Student: How can a small helical binder grip a site where greasy side chains lie among charges and exposed backbone?

The target is an actinomycete 7-cyano-7-deazaguanine synthase: MIQNHNRVALLLSGGPDSTTLLYDLLNQGKEIYAVTFNFGETEGCNESQHAQRIVTNLHSERLHHYQYDFSEQFKRFYELPQPQFLRKAFGPFVVAPNKEEHVQPFGSAIALMLMASWALKHDIVDVYYAVHSNDAVFHDNHASYFEALHTVTVECEGDEYGVTFHTPYLSINKCAVIQKGMGLGVPFGDTWSCALGGTVHCGVCDPCRDRRTSFEILGIKDPVLYEHDIFAESREEVNILESPKHISVVA

The starting minibinder is: GKPKYTDEQAEEIVDFAAQISRDEEWAREALRWALKKLGGTKEDYKRSFKVFDRKWKKYEELYKRR

Predicted structure:
């Protein structure tokens, strides 16, 4: 049986890694079916908006973009609280009440299996996912994990309907991904890394820090602004245990 | 000064900060950043960092399991 491996599916989040993979696949001559899911994560609206902007600005006839907003369903399904006073200050987000419980278990597996199901419905057998070696500290970012997901697709549909999960960046670090993106002309100013729902990158979350560190190591200016840097310029006293009398607040 | 936020709200502010960074020093910085954006008083800072110190071991253990 002959399969068309030039038509590929990509899980596109609007972040620097998935955007780099998007550009990489376009450079290889692939026809790309990019899919963005919003499952109600704190950053989900920003990711969807940035993914849409990136795709729109590319104007490629080989790029097809689909967005699916499951946020209300997943918020109900997981009963996710959103304290109003925090939402006003930080935008839409989800707070786990005690962090000891599973908040949204199997997150990447759910996303990847939905992606695989969508892909097969569209006669696509190759799914691309931008994960790199810095993510490999988590069990759901190992090669064995993606092989297990593939096995599920084979068992469900038989050998002719199995989906291959491609993770081409799994063995390289975030700096290498960004460097590749630079060489491909990725517009990093249009990408969103922050784990929060604000309009400006916060600068203090793990994804923001990983991004900032990577650009610093590469000696390249990151084209996005960070809210934390703005606060540092507001004449506030910088102490670990700060008093309100020693803090300047910038709106 | 008098606290602007309740004890329950202080717990929620700390939970928020601890969710966005797995590194203790950066989680503390996130808490400081969050309290500044929320307009927290001297008492809000003191209480929130006490809550953070009490809860961080639990978060650290949770992050190790993942």
């Amino acid at each position: 049986m002959i399969q068309n491996h030039n038509r590929v599916a990509l899980l596109l989040s609007g972040g620097p890694d998935s955007t780099t993979l998007l550009y990489d696949l376009l450079n290889q001559g692939k026809e790309i079916y990019a899919v963005t899911f919003n499952f109600g994560e704190t950053e989900g609206c920003n990711e969807s908006q940035h993914a849409q902007r990136i795709v729109t600005n590319l104007h490629s006839e080989r790029l097809h973009h689909y967005q699916y907003d499951f946020s209300e369903q997943f918020k109900r399904f997981y009963e996710l609280p959103q304290p109003q006073f925090l939402r006003k200050a930080f935008g839409p987000f989800v707070v786990a009440p005690n962090k000891e419980e599973h908040v949204q278990p199997f997150g990447s597996a759910i996303a990847l299996m939905l992606m695989a199901s969508w892909a097969l419905k569209h006669d696509i057998v190759d799914v691309y996912y931008a994960v790199h070696s810095n993510d490999a500290v988590f069990h759901d970012n190992h090669a064995s994990y993606f092989e297990a997901l593939h096995t599920v697709t084979v068992e469900c549909e038989g050998d002719e309907y199995g989906v291959t999960f491609h993770t081409p960046y799994l063995s390289i670090n975030k700096c290498a991904v960004i460097q590749k993106g630079m060489g491909l002309g990725v517009p990093f100013g249009d990408t969103w890394s922050c784990a929060l729902g604000g309009t400006v990158h916060c600068g203090v979350c793990d994804p923001c820090r990983d991004r900032r560190t990577s650009f610093e190591i590469l000696g390249i200016k990151d084209p996005v602004l960070y809210e934390h840097d703005i606060f540092a310029e507001s004449r506030e006293e910088v102490n670990i245990l700060e008093s309100p009398k020693h803090i300047s607040v910038v709106a | 000064g008098k606290p602007k936020y309740t004890d329950e709200q202080a717990e929620e502010i700390v939970d928020f900060a601890a969710q966005i960074s797995r590194d203790e020093e950066w989680a503390r910085e996130a808490l400081r950043w969050a309290l500044k954006k929320l307009g927290g008083t001297k008492e809000d800072y003191k209480r929130s960092f006490k809550v953070f110190d009490r809860k961080w071991k639990k978060y650290e253990e949770l992050y190790k399991r993942r």

Tutor: It must cover nonpolar surface while giving partners to the polar groups it shields from water. Every structure and binding change here is a computational prediction, not an observation. Residues numbered up to 66 below are the binder's; higher numbers are the target's.

Student: What does Gln9Tyr/Asp15Phe/Trp33Tyr do?

Tutor: Predicted affinity falls sharply. In the parent sequence, our best so far, Gln9 touches target Phe85, Asp15 is peripheral, and Trp33 nestles among Phe90, Leu196, Val204 and Phe231. Tyrosine may fit there poorly, but without a reliable pose the cause is uncertain.

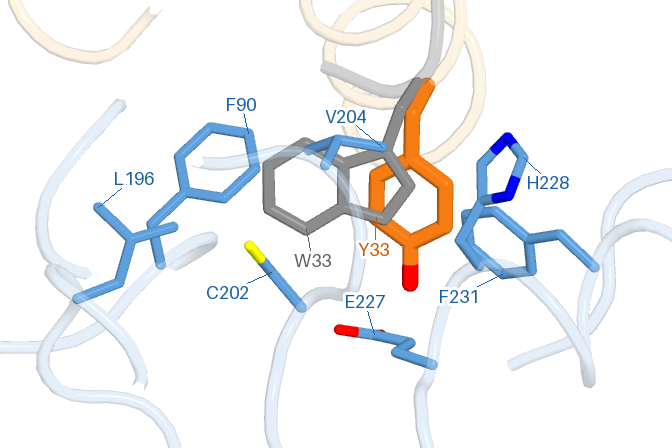
Trp33Tyr overlaid on the parent pose, with the old side chain gray, the new orange, and target residues including Phe90, Val204 and Phe231 blue. In every panel, a dashed line is a polar contact in that particular model; the text counts only contacts that most of the models share.

Student: And Ile20His/Lys58Ser?

Tutor: Predicted affinity holds about level, so the parent sequence stays. His20 keeps isoleucine's backbone hydrogen bond to target Asp206 and its Leu196 contact. Ser58 loses a salt bridge to Glu100, which seems dispensable here.

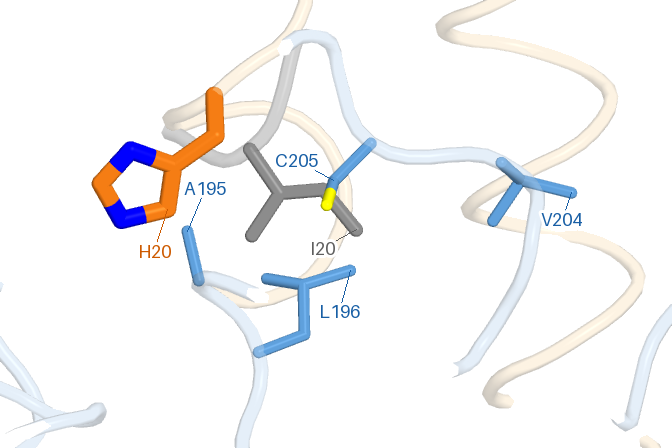
Ile20His beside target Ala195, Leu196, Val204 and Cys205.

Student: What about Trp33Phe/Gly40Arg/Arg66Glu?

Tutor: The modelled interface deteriorates badly, with no dependable pose. Gly40 and Arg66 have little target contact to lose, so suspicion falls on replacing the well-packed Trp33, though nothing isolates it.

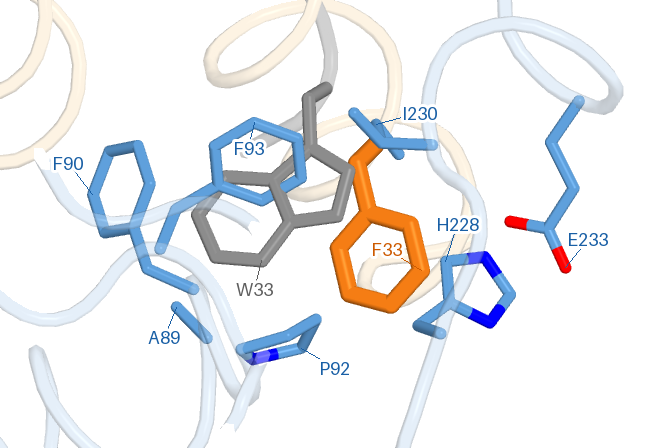
Trp33Phe with target residues including Ala89, Phe90 and His228.

Student: Arg22Tyr/Lys37Tyr?

Tutor: Predicted affinity falls a long way. Tyr22 retains arginine's contact with target Phe138 and its backbone bond to Asp206. Tyr37 hydrogen-bonds to Ala89's backbone but gives up lysine's salt bridge to Glu227, possibly a poor trade.

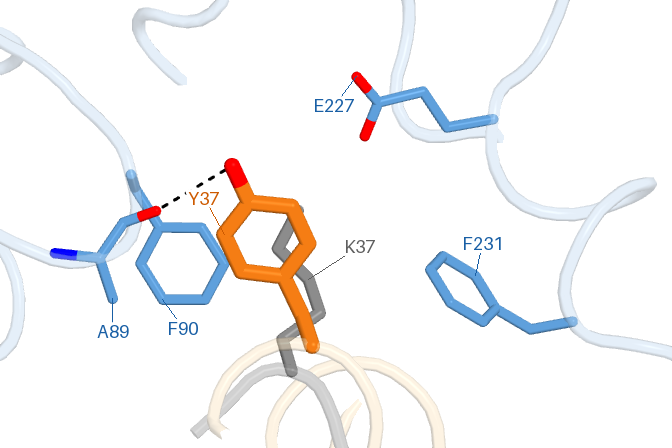
Lys37Tyr near target Ala89, Phe90, Glu227 and Phe231.

Student: How does Gln9Arg/Arg22Lys/Trp26Leu fare?

Tutor: The modelled interface deteriorates severely. Trp26 originally lies against target Val204 and Arg209, a span leucine may not cover. No trustworthy pose emerges to check that idea.

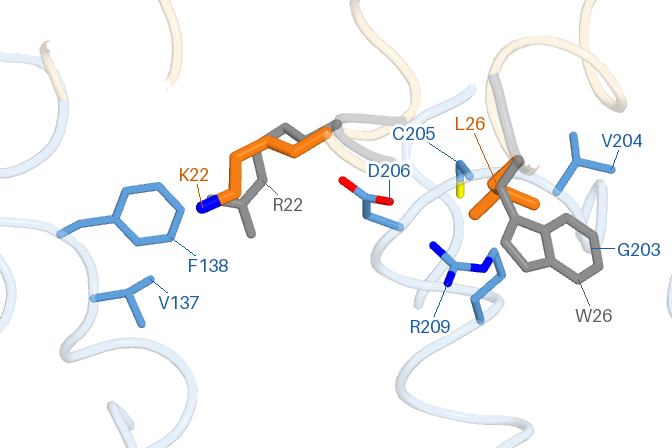
Trp26Leu and Arg22Lys overlaid on the parent pose, near target Phe138, Val204, Asp206 and Arg209.

Student: And Ser21Asn/Glu29Arg?

Tutor: Predicted affinity rises, and this becomes the parent sequence. Ser21 hydrogen-bonds to target Asp206; in the shifted pose, Asn21 bonds to Arg209 and the backbone of Val204 and Cys205. An amide both donates and accepts hydrogen bonds, which plausibly suits this loop. Arg29 loses glutamate's bond to His228, so Asn21 looks the likelier contributor, though the two change together.

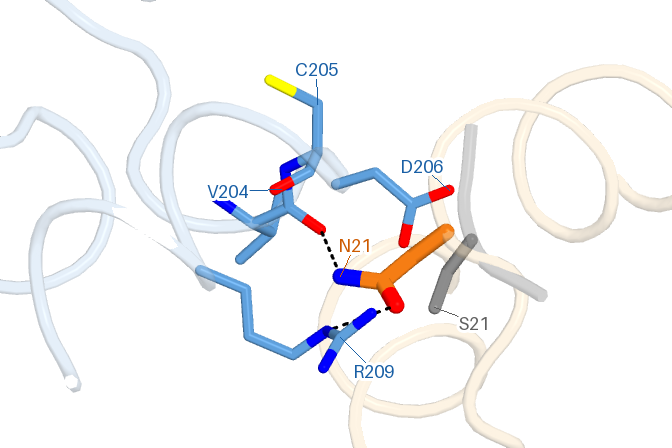
Ser21Asn beside target Val204, Cys205, Asp206 and Arg209.

Student: What about Asn21Ser/Trp26Tyr/Asp53Glu?

Tutor: Predicted affinity falls steeply, and the binder's placement becomes uncertain. Removing the Asn21 amide and shrinking the ring against target Val204 and Arg209 could both matter; Asp53 only grazes the target.

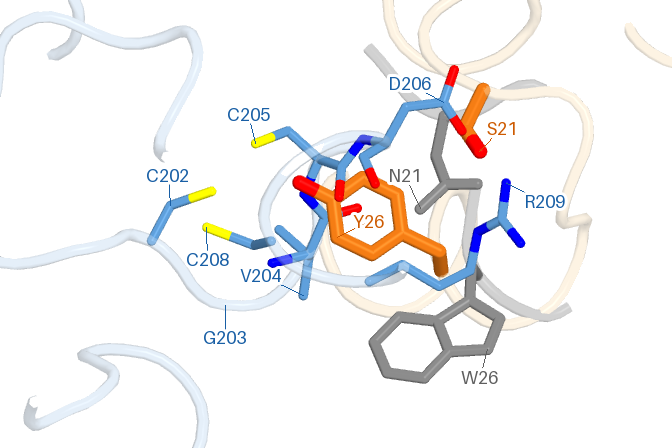
Trp26Tyr and Asn21Ser overlaid on the parent pose, near target Val204, Cys205, Asp206 and Arg209.

Student: Asn21Thr/Arg65Lys?

Tutor: The modelled interface deteriorates. Thr21 bonds to target Asp206 and Arg209 but lacks asparagine's bonds to the backbone, suggesting that those matter. Position 65 has no lasting contact either way.

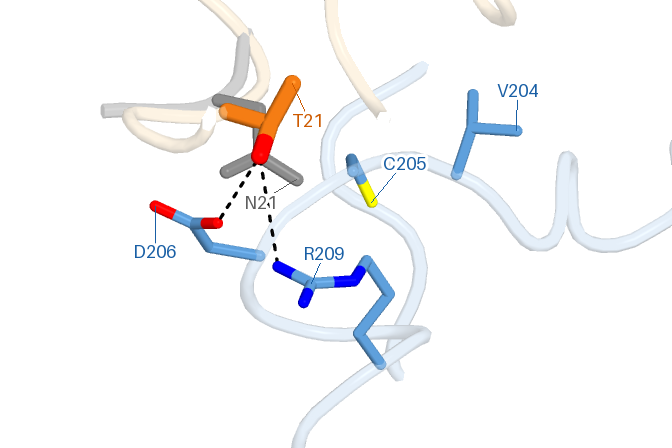
Asn21Thr beside target Val204, Cys205, Asp206 and Arg209.

Student: What follows from Gln19Phe/Tyr59Asp?

Tutor: Predicted affinity falls. Phe19 touches target Val95 and Ala96, but its ring cannot supply glutamine's hydrogen bond to the Ala96 backbone. Asp59 newly meets Lys99, so responsibility is unclear.

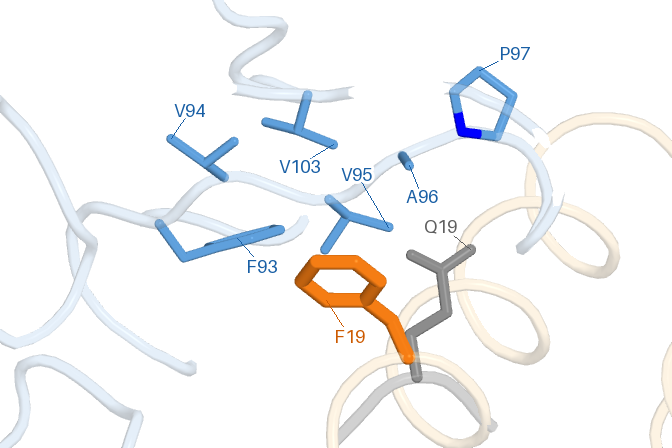
Gln19Phe near target Val95, Ala96 and Pro97.

Student: And Arg29Glu/Trp33Met/Tyr63Trp?

Tutor: The modelled interface improves, giving a new parent sequence. Where Arg29 merely brushes target Val204, the restored Glu29 bonds to His228 and pairs with Arg235. Met33 keeps tryptophan's Val204, Glu227 and His228 contacts and meets Phe231, while leaving Phe90, Leu196 and Cys202. Its flexible, nonpolar chain may permit the accompanying shift, in which binder Ile20 reaches Phe90 and Phe16 reaches Val94 and Pro97. Trp63 only skims Asp206. Credit belongs to the combination.

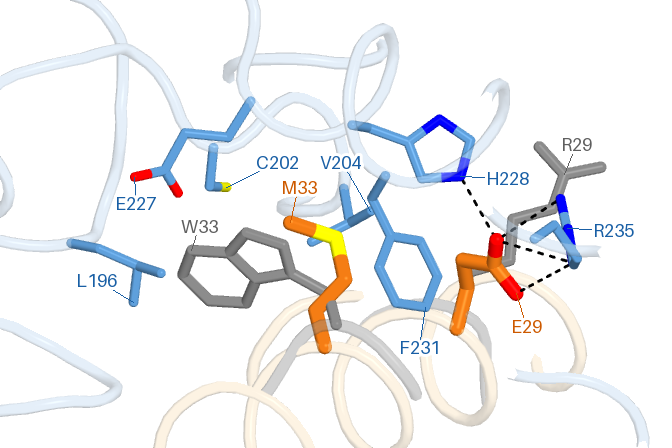
Trp33Met and Arg29Glu among target Val204, Glu227, His228, Phe231 and Arg235.

Student: How about Ala17Val/Lys37Gln/Tyr45Ile?

Tutor: Predicted affinity falls. Val17 gains contact with target Phe90, but binder Ile20 loses it, and Ile45 hardly engages. Neutral Gln37 still touches Ala89 without the Glu227 salt bridge, again pointing to lysine's charge.

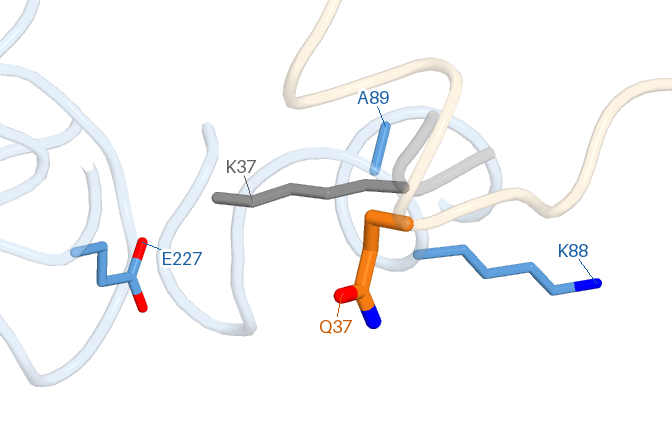
Lys37Gln near target Lys88, Ala89 and Glu227.

Student: Asn21Tyr/Tyr45Leu/Lys46Ile?

Tutor: The modelled interface deteriorates greatly. Tyr21 rests on target Val204 and Cys205 without asparagine's hydrogen bond to the backbone. Its bulk may drive the shift that takes binder Ile20 off Phe90 and Leu196. Positions 45 and 46 make no persistent contact.

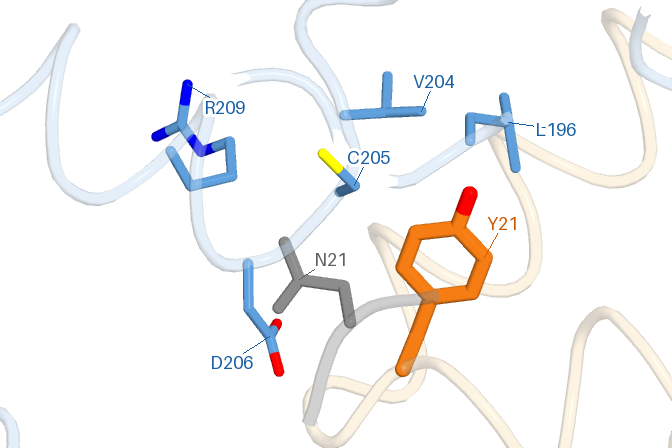
Asn21Tyr beside target Leu196, Val204, Cys205 and Asp206.

Student: What does Gln19Lys/Lys46Glu do?

Tutor: Predicted affinity is essentially unchanged, and the parent sequence remains. Lys19 touches target Pro97 as glutamine now does, and position 46 stays out of the interface.

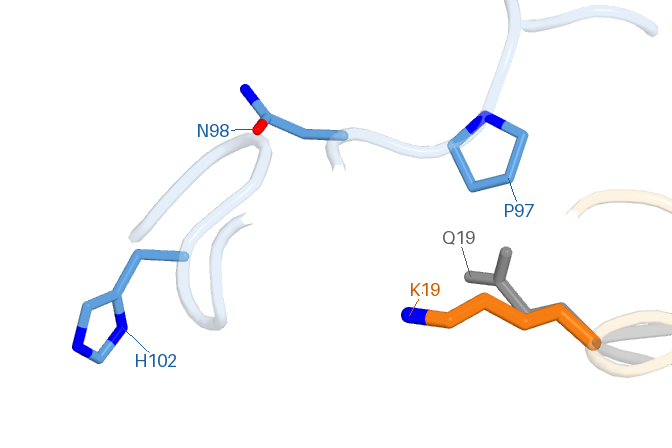
Gln19Lys near target Pro97, Asn98 and His102.

Student: And Asn21Glu/Glu29Asp/Arg32Glu?

Tutor: Predicted affinity falls heavily. Glu21 pairs with target Arg209 but sits near Asp206, where like charges probably repel. Asp29 retains His228 and Arg235, and Glu32 exchanges arginine's closeness to Arg235 for contacts around Ile240. Yet the binder moves, losing Arg22's backbone bond to Asp206 and Ile20's hold on Phe90. New contacts need not repay those they displace.

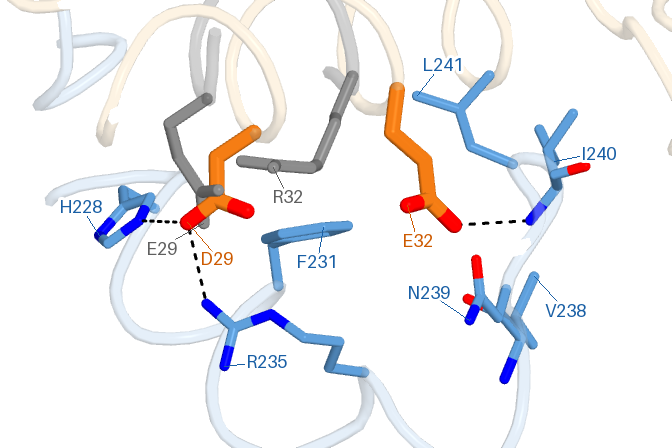
Glu29Asp and Arg32Glu with target His228, Phe231, Arg235 and Ile240.

Student: What about Asn21Trp/Lys42Glu?

Tutor: The modelled interface deteriorates drastically. In a changed pose, Trp21 leaves asparagine's place by target Val204 and only grazes Lys99, perhaps being too large for the loop. Previously marginal position 42 now puts negative charge near Glu236.

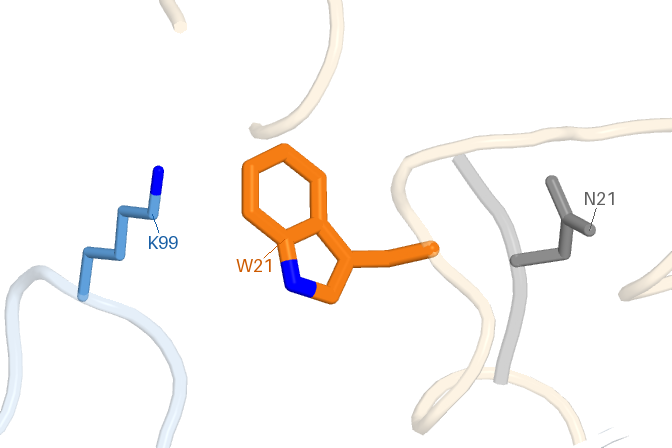
Asn21Trp near target Lys99, with the parent binder overlaid on the new pose.

Student: Arg32Asn/Met33Gln?

Tutor: Predicted affinity falls far. Asn32 removes a positive charge near target Arg235 but loses Phe231. Gln33 keeps methionine's contacts except Glu227, though a polar amide may suit Val204 and Phe231 less well. Either mutation could be responsible.

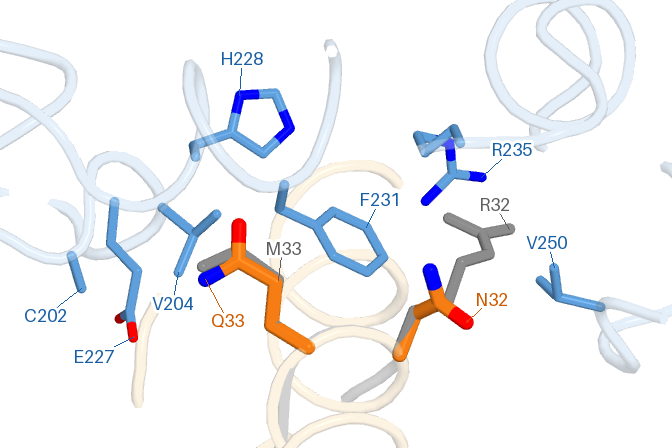
Met33Gln and Arg32Asn among target Val204, His228, Phe231 and Arg235.

Student: How does Ala34Val/Lys37Leu fare?

Tutor: The modelled interface deteriorates sharply. Val34 touches target Phe90 as alanine does, and Leu37 joins it, forfeiting the Glu227 salt bridge. Binder Ile20 loses Phe90 as the pose moves, so crowding may compound the missing charge.

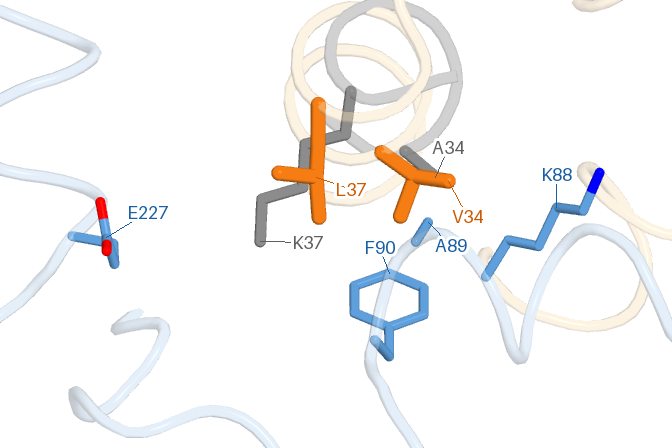
Lys37Leu and Ala34Val near target Ala89, Phe90 and Glu227.

Student: And Met33Glu/Lys42Glu/Phe49Leu?

Tutor: Predicted affinity falls steeply. Glu33 keeps target His228 and Phe231 but loses Val204 and Glu227 as the binder shifts. A carboxylate is probably unwelcome between a greasy side chain and another acid. Positions 42 and 49 have little contact before or after.

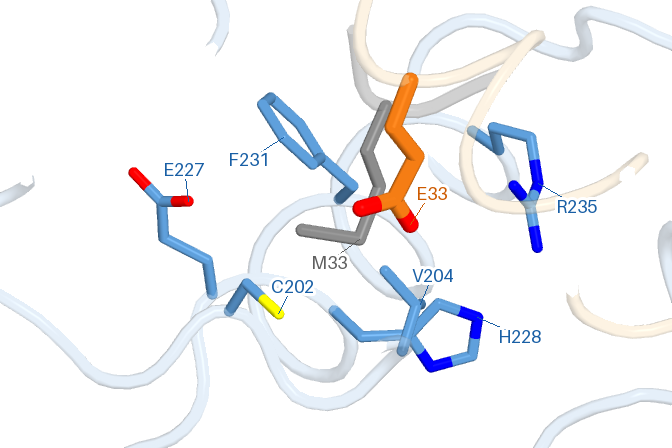
Met33Glu among target Val204, Glu227, His228 and Phe231.

Student: Which design comes out best overall?

Tutor: The one carrying Ser21Asn/Trp33Met/Tyr63Trp, with position 29 back at glutamate. Its predicted affinity is far above the starting design's.

Its sequence is: GKPKYTDEQAEEIVDFAAQINRDEEWAREALRMALKKLGGTKEDYKRSFKVFDRKWKKYEELWKRR

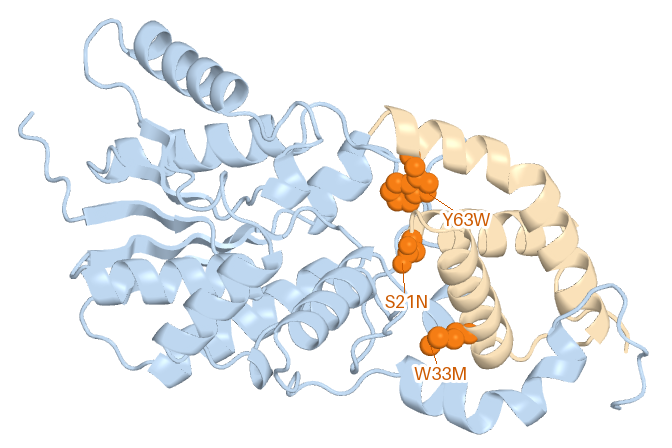
The final complex, with the target pale blue, the binder pale orange, and Asn21, Met33 and Trp63 as orange spheres.

Student: So what does this target want from a binder?

Tutor: The predictions favor nonpolar packing bordered by well-placed polar partners. Binder Phe16 and Ile20 cover target Phe90 and Leu196, Tyr5 and Ile13 meet Phe85, and Trp26 spans Val204 and Arg209. At position 33 they favor flexible, nonpolar methionine. Tryptophan is accommodated, whereas designs with tyrosine, phenylalanine, glutamine or glutamate there fare badly, so greasiness alone seems insufficient.

For polar contacts, they favor a compact amide at 21 facing the target's backbone, backbone bonds from 20 and 22 to Asp206, glutamate at 29 for His228 and Arg235, and lysine at 37 for Glu227. They disfavor bulky or acidic residues at 21, smaller side chains at 26, neutral ones at 37, and shifts that pull Ile20 off Phe90. Since every design combines mutations, each single-position preference remains an inference.